# Nanobody edits against a Caudoviricetes tail tube protein

Target, tail tube protein from unclassified Caudoviricetes (possibly a single domain): MEKLRRIMIGEKTYPFKIDLNVLEMVQEKYGSVKAFERELFGWRYRKDAEGKQMYSSDGVPMIYIVEPAVTAVKMILPAAVMEGLQIEADEHNRQMEEITEDYILHNCNVPYMDLCVMLQEEFSRCFAAKK

Starting nanobody, numbered sequentially along the chain: EVQLVESGGGLVQPGGSLRLSCAASGSIFTRYPMAWYRQAPGKGRELVAGITVRGITEYADSVKGRFTISRDNAKNTLYLQMNSLRPEDTAVYYCAFRPGFSGDDDEYYYWGQGTLVTVSS

Here is the predicted structure of the unmutated complex.
């Protein structure tokens, strides 16, 4: 069995997991997983003055880089932690630890960009492909 | 405004070595996984090696043990050390980054202009 990744919240570590349950919540809130991904990874499609997508000479859609959206991080961090807690509770035949979204958000003291990378890496595991 | 610049390609004899370099902006380099791809004449692009932001590497089976991907965060530079080169390694090598994972590989990879590696006797 694969060990869940963990994150420091308050004074102890918590498991977190992004799986289909979390992706369903993402799709429901953002309309698509791709729309959420752009916010979590921090990029935008580059449009010209008329609002048309710009392309490189190779035909690749052009983008520009922005910071990861705090709103995306605030949405997915509690969802992932609660999913991780549920998975561990099920594995040990016990009830999930009671924890609130607000507690998670107030007590995660991981530096913001490190937190973003942790979440981005976990998200990418859903889409790991050979190419 | 996304720019990747490869260098270090050239002509080398079988069994030789080359080191490729890719200069990237710091915002790309520190936030996105990066990779080397190659494209031989008449073929599609194929993954050669990848490296995550945290330094986890992966390699195509055809290059394992011969090629090493690495990064220099101080210089915002990605490297590919290529040893024991073979004629089948002849290709244009591209530095790429992947800003996302939920779409097709081609949709999400952004490429440099490439650097030609020719391995010939």
């Amino acid at each position: 069995m694969e060990k869940l990744r963990r994150i420091m919240i308050g004074e102890k570590t918590y498991p977190f997991k992004i799986d289909l349950n979390v992706l369903e919540m993402v799709q429901e809130k953002y309309g698509s997983v791709k729309a959420f991904e752009r916010e979590l990874f921090g990029w935008r499609y580059r449009k010209d003055a008329e609002g048309k997508q710009m392309y490189s000479s190779d035909g690749v859609p052009m983008i520009y880089i922005v910071e990861p959206a705090v709103t995306a991080v605030k949405m997915i961090l509690p969802a992932a932690v609660m999913e991780g807690l549920q998975i561990e509770a099920d594995e040990h035949n016990r009830q999930m630890e009671e924890i609130t979204e607000d507690y998670i958000l107030h007590n995660c003291n991981v530096p913001y960009m490190d937190l973003c990378v942790m979440l981005q890496e976990e998200f990418s595991r859903c889409f790991a492909a050979k190419k | 405004e996304v720019q990747l610049v490869e260098s270090g390609g050239g002509l080398v004899q079988p069994g030789g070595s080359l080191r490729l370099s890719c200069a990237a902006s710091g915002s790309i380099f520190t936030r996105y996984p990066m990779a080397w791809y190659r494209q031989a004449p008449g073929k599609g692009r194929e993954l050669v090696a990848g490296i995550t932001v945290r330094g986890i590497t992966e390699y195509a089976d055809s290059v394992k043990g011969r090629f090493t991907i690495s990064r220099d965060n101080a210089k915002n530079t990605l490297y590919l050390q290529m040893n024991s080169l073979r004629p089948e390694d002849t290709a244009v090598y591209y530095c790429a980054f992947r800003p996302g994972f939920s779409g097709d590989d081609d949709e999400y990879y952004y490429w440099g202009q490439g650097t030609l590696v020719t391995v010939s006797s």

All structures and binding effects described here were computed, and none was measured.

## CDR3 and CDR1 along target residues 37–43

Trial 1. According to the structural model, P99Y/Y108Q in CDR3 greatly increased binding. Like the proline before it, Tyr99 made a backbone hydrogen bond to target Trp43 and packed against target Trp43 and Ile63, a hydrophobic pair that its larger ring may have covered better. Gln108 gave up tyrosine's contacts with target Lys34, Glu37 and Trp43 and only grazed target Lys130. The contacts alone did not explain the gain. This variant became the template, the running best on which further edits were made and judged.

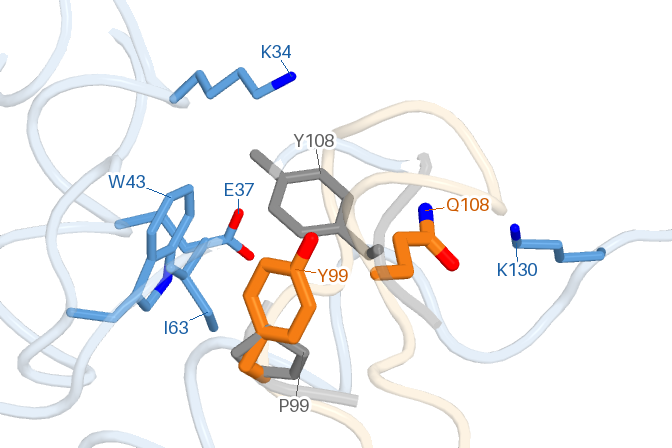
P99Y/Y108Q with target Lys34, Glu37, Trp43, Ile63 and Lys130, showing old side chains in gray, new ones in orange and target residues in blue. Throughout, dashed lines are the polar contacts of just the one model drawn; the text follows the consensus of the predictions, so the two can differ.

Trial 2. R31K/F97Y was a clear loser for predicted binding and was discarded. In the template, Arg31 of CDR1 hydrogen-bonded to the backbone of target Phe41 and Val66 and lay against target Pro68 and Met113, while Phe97 of CDR3 touched target Ile65. The variant could not be placed reliably. Lysine retains the charge but lacks arginine's branched array of hydrogen-bond donors, which may have mattered, as may the added hydroxyl at 97.

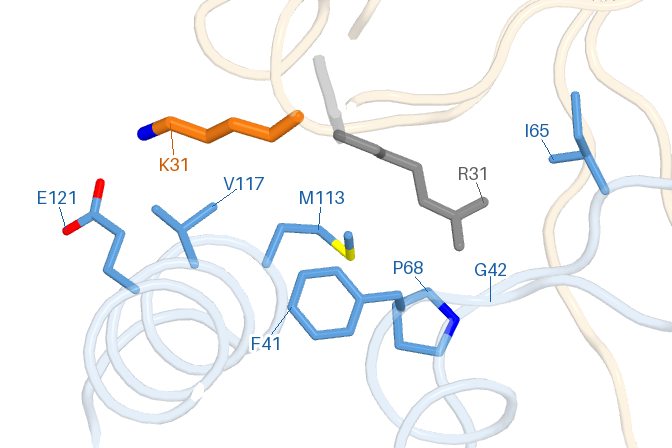
R31K with target Phe41, Ile65, Pro68 and Met113.

Trial 3. With R31Y/D106L, predicted binding went down sharply, and the template stood. Tyr31 rested on target Met113 and Val117 but made neither of arginine's backbone hydrogen bonds. In CDR2, Val53 and Arg54 also lost contact with target Val117 and Glu121, respectively. CDR3 position 106 only brushed target Val60 with either side chain, so the change at 31 seemed the likelier cause.

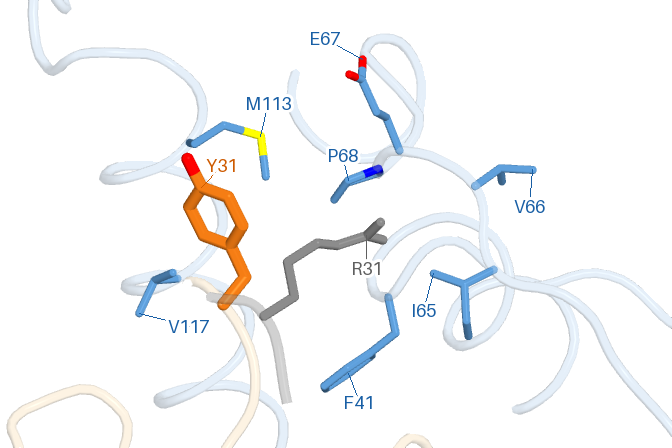
R31Y with target Phe41, Val66, Pro68, Met113 and Val117.

Trial 4. S27E/G100E pushed computed binding far downward and was not kept. Ser27 of CDR1 had been in marginal contact with target Ile65, and Gly100 of CDR3 with target Glu37. No dependable complex emerged. A glutamate at 100 could have repelled target Glu37 or disfavored a loop shape that glycine allowed.

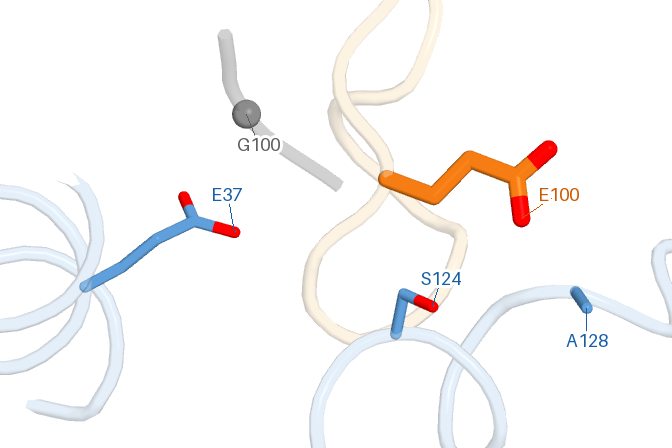
G100E, overlaid on the template's pose, with target Glu37, Ser124 and Ala128.

## CDR3 near target Lys34, Trp43 and Phe127

Trial 5. The model indicated that I56S/Q108Y greatly increased binding. The restored Tyr108 hydrogen-bonded to target Lys34 and packed on target Trp43, a combination suited to an aromatic ring with a polar tip. CDR2 position 56 had no stable contact before or after. Binder Ser102 gained a backbone hydrogen bond to target Lys34 and binder Arg54 reached target Val117, while binder Phe97 left target Ile65. Both edits entered the template. Because this gain came with the reversal of Y108Q, P99Y was probably the useful edit in trial 1.

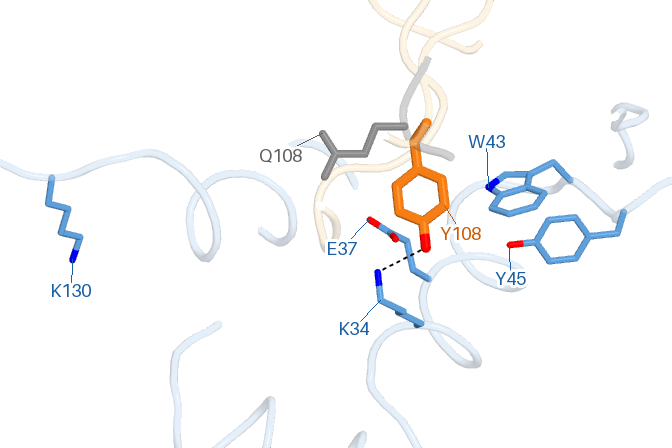
Q108Y with target Lys34, Glu37, Trp43 and Lys130.

Trial 6. T30H/F101D ranked as a heavy loser for modelled binding and was dropped. Phe101 of CDR3 had sat against target Phe41, Ser124 and Phe127, with its backbone bonded to target Glu37, whereas Thr30 of CDR1 scarcely met target Val117. The variant's position was uncertain. Aspartate would be expected to fit poorly in an aromatic pocket next to another carboxylate.

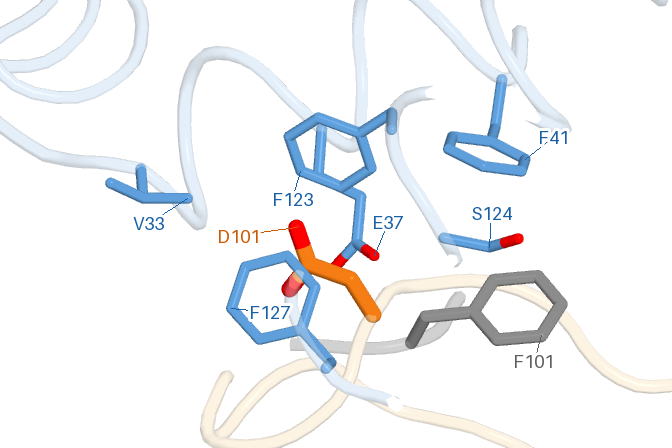
F101D, overlaid on the template's pose, with target Glu37, Phe41, Ser124 and Phe127.

Trial 7. For Y32H/Y108W, predicted binding fell steeply, and neither edit was retained. Tyr32 of CDR1 had hydrogen-bonded to the backbone of target Phe41 and Gly42 and packed against target Phe41 and Ile65; the shorter histidine only grazed Ile65. Trp108 lost target Lys34 and Trp43 and merely skimmed target Val60. Binder Val53 and Arg54 also left target Val117, and a new salt bridge from framework Arg45 to target Asp58 did not appear to compensate. Other aromatic rings thus failed to reproduce either tyrosine's contacts.

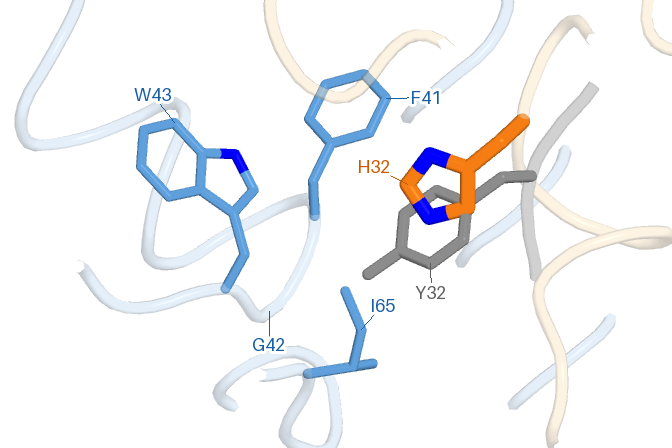
Y32H with target Phe41, Gly42, Trp43 and Ile65.

Trial 8. Y99F/S102Q, both in CDR3, drove predicted binding strongly downward and was set aside. Phe99 kept the contacts of tyrosine. Gln102 preserved serine's hydrogen bonds to target Glu37 and added contacts with target Val33, but lost the backbone bond to target Lys34. Neighboring binder Phe101 no longer packed on target Phe127. The longer side chain may have displaced the loop, although a role for the missing hydroxyl at 99 was not excluded.

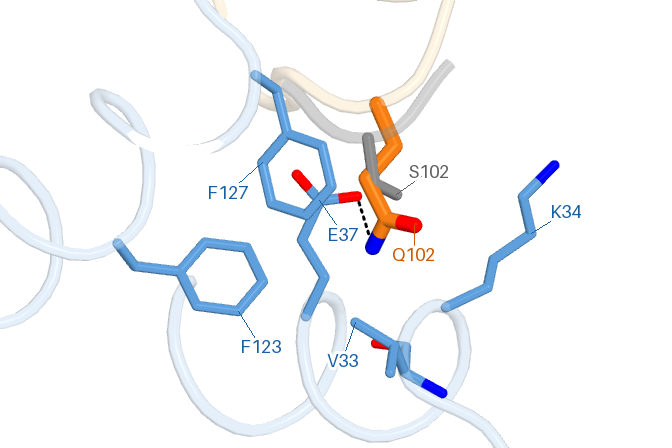
S102Q with target Val33, Lys34, Glu37 and Phe127.

Trial 9. According to the model, Y99L/Y108P greatly decreased binding, so the template was unchanged. Leu99 still touched target Trp43 and Ile63 but lacked the backbone hydrogen bond to Trp43. Pro108 met target Pro61 in place of Lys34 and Trp43. Binder Tyr32 also traded its bonds to the backbone of target Phe41 and Gly42 for one to target Trp43, suggesting that removal of the two CDR3 rings had shifted CDR1 as well.

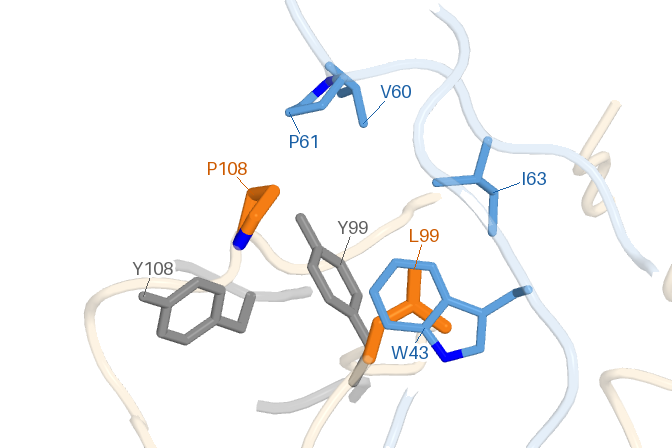
Y99L/Y108P, with the template overlaid on the new pose, beside target Trp43, Val60, Pro61 and Ile63.

Trial 10. T52I/Y108N was a loser for predicted binding, by a plain rather than a large margin, and was not adopted. Asn108 kept the hydrogen bond to target Lys34 but not the packing on target Trp43, and binder Glu107 lost its salt bridge to the same lysine. CDR2 position 52 remained at the fringe of target Glu121. A small polar residue apparently did only part of the job of Tyr108.

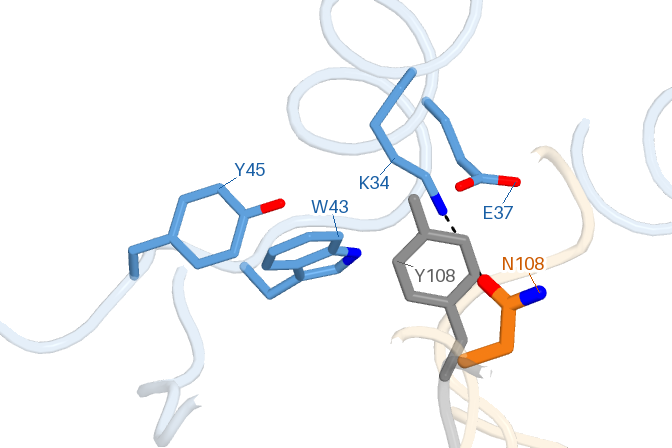
Y108N with target Lys34, Glu37, Trp43 and Tyr45.

## The three loops across target Phe41 and helix residues 113–124

Trial 11. With R31N/Y99W, computed binding dropped markedly, and the pair was rejected. No reliable pose was obtained. Asparagine was probably too short to bridge the backbone of target Phe41 and Val66 as Arg31 had, and tryptophan may have been too bulky for the site of Tyr99 on target Trp43 and Ile63.

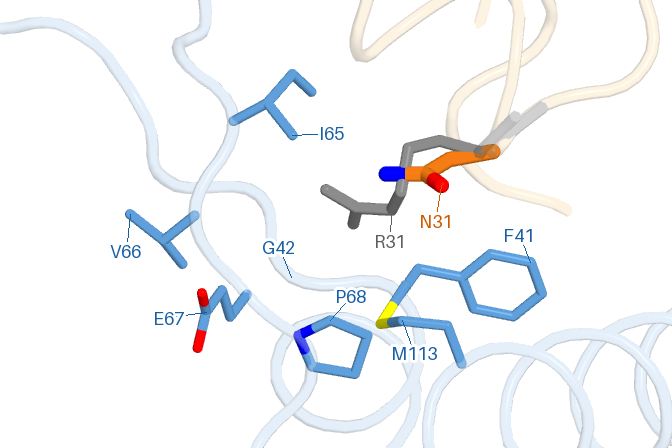
R31N with target Phe41, Val66, Pro68 and Met113.

Trial 12. F101Q/S102Q sent predicted binding far lower and was not carried forward. The original pair had hydrogen-bonded to target Glu37 and packed on target Phe127, but the variant had no well-defined placement. As in trial 6, a polar residue replaced the ring at 101, and as in trial 8, glutamine may have crowded position 102.

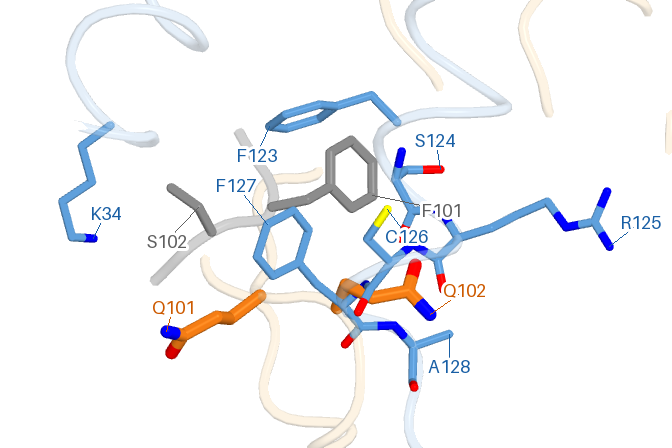
F101Q/S102Q, overlaid on the template's pose, with target Lys34, Ser124 and Phe127.

Trial 13. In the structural model, R54H/S102Y greatly decreased binding, leaving the template in place. His54 reduced arginine's salt bridge with target Glu121 to a hydrogen bond and lost target Val117. Tyr102 packed on target Val33, Lys34 and Phe127 but forfeited serine's side-chain bond to target Glu37 and backbone bond to Lys34. Extra packing seemingly did not offset the weakened polar interactions.

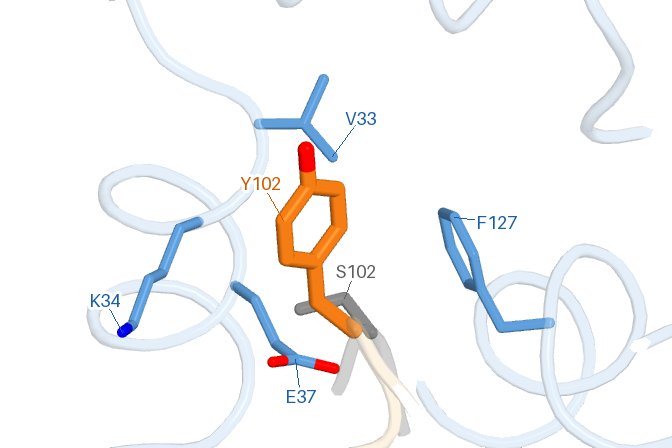
S102Y with target Val33, Lys34, Glu37 and Phe127.

Trial 14. Y32W/R54D proved a decided loser for predicted binding and was discarded. The model could not settle on a complex. Tryptophan lacks the hydroxyl that probably tied Tyr32 to the backbone of target Phe41 and Gly42, and Asp54 would have set a negative charge opposite target Glu121. Either could have accounted for the loss.

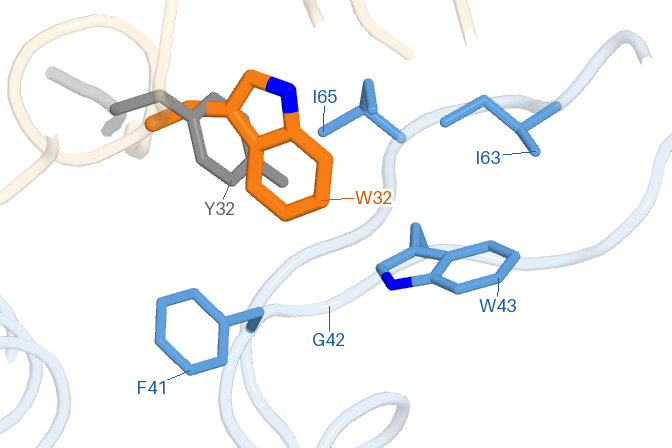
Y32W with target Phe41, Gly42, Trp43 and Ile65.

Trial 15. For Y32Q/Y99R, modelled binding went down substantially, and the template was kept. The pose was again unreliable. Flexible polar side chains had replaced both rings that covered target Phe41, Trp43, Ile63 and Ile65, a plausible mismatch for this hydrophobic surface.

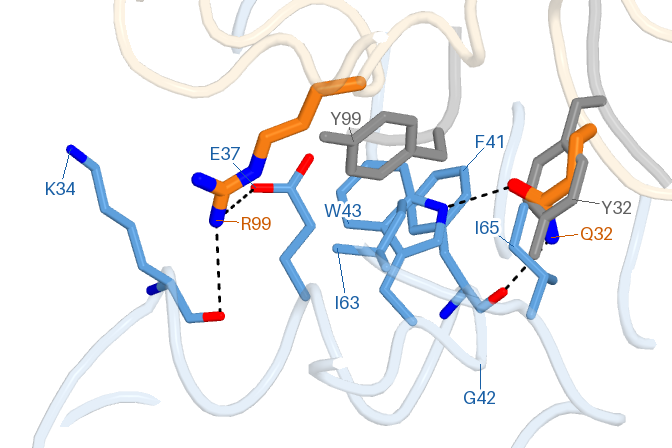
Y32Q/Y99R with target Phe41, Gly42, Trp43, Ile63 and Ile65.

Trial 16. R31T/Y32W pushed expected binding far downward and was dropped. With no trustworthy pose, the new contacts were unknown. The pair removed both CDR1 side chains that had hydrogen-bonded to the target backbone, which likely left the loop without its anchor.

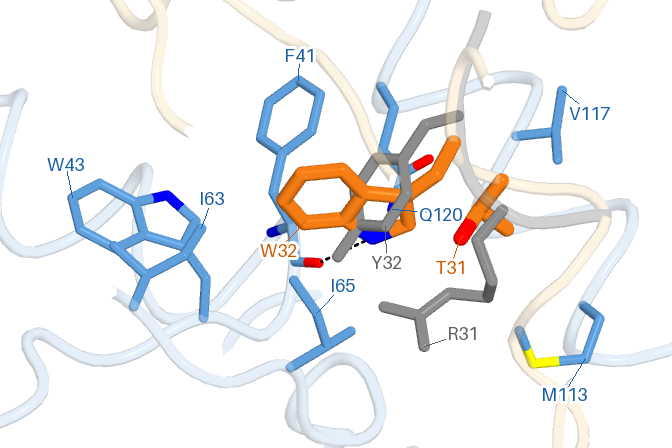
R31T/Y32W with target Phe41, Trp43, Ile65 and Met113.

## CDR3 near target Lys130

Trial 17. According to the model, F101Y/Y109L in CDR3 plainly increased binding. Tyr101 retained phenylalanine's contacts with target Glu37, Phe41, Ser124 and Phe127, and added packing and a backbone hydrogen bond with target Lys130. Position 109 had no lasting contact in either form. Binder Arg98 also reached target Lys130, while binder Ser27 and Phe97 met target Ile65 and Ile63, respectively. Keeping the ring while extending the interface may explain the gain, though neither edit was tested alone. Both joined the template.

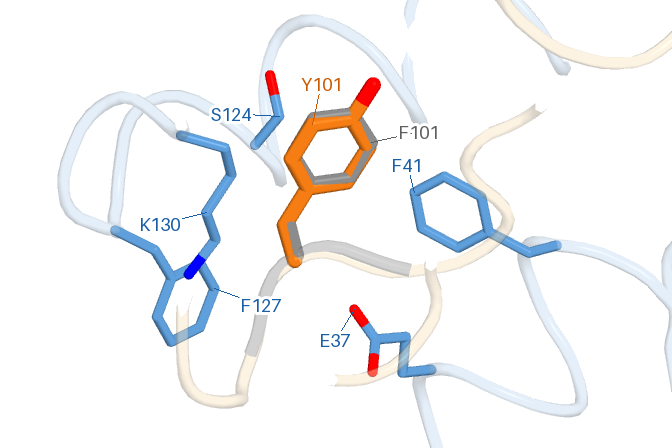
F101Y with target Glu37, Phe41, Ser124, Phe127 and Lys130.

Trial 18. I28V/R98F was a strong loser for predicted binding and was not retained. Ile28 of CDR1 had packed on target Ile65, and Arg98 of CDR3 on target Lys130. The variant could not be positioned with confidence, and these modest contacts did not readily explain so large a loss.

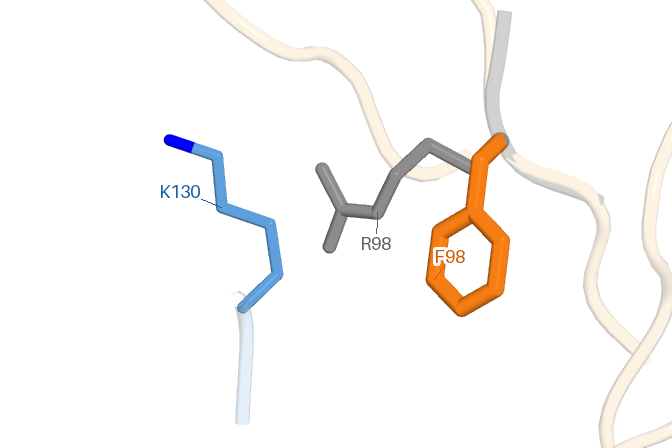
R98F, overlaid on the template's pose, with target Lys130.

## The interface as a whole

The best design came from trial 17 and carried I56S/P99Y/F101Y/Y109L. It was predicted to bind far better than the starting nanobody, with a confidently modelled interface.

Final sequence: EVQLVESGGGLVQPGGSLRLSCAASGSIFTRYPMAWYRQAPGKGRELVAGITVRGSTEYADSVKGRFTISRDNAKNTLYLQMNSLRPEDTAVYYCAFRYGYSGDDDEYLYWGQGTLVTVSS

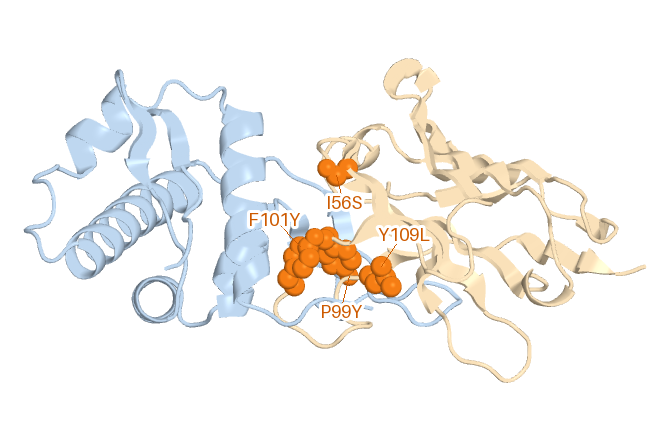
The final complex, with the target in pale blue, the binder in pale orange and side chains that differ from the start as orange spheres.

Because edits always came in pairs, preferences at single positions remain inferences. In CDR1, the predictions favored Arg31 and Tyr32, which hydrogen-bonded to the backbone of target Phe41, Gly42 and Val66 while covering nearby hydrophobic residues. In CDR3, they favored Tyr99 on target Trp43 and Ile63, an aromatic ring at 101 (best as tyrosine) against target Phe41 and Phe127, and Tyr108 spanning target Lys34 and Trp43. The small, polar Ser102 suited target Lys34 and Glu37, supported by the salt bridge from binder Glu107 to Lys34. In CDR2, arginine was preferred at 54, beside target Val117 and Glu121.

The predictions argued against acidic residues facing target Glu37 or Glu121, non-aromatic polar residues at 101, larger side chains at 102, and replacement of Arg31, Tyr32, Tyr99 or Tyr108, even by close chemical relatives.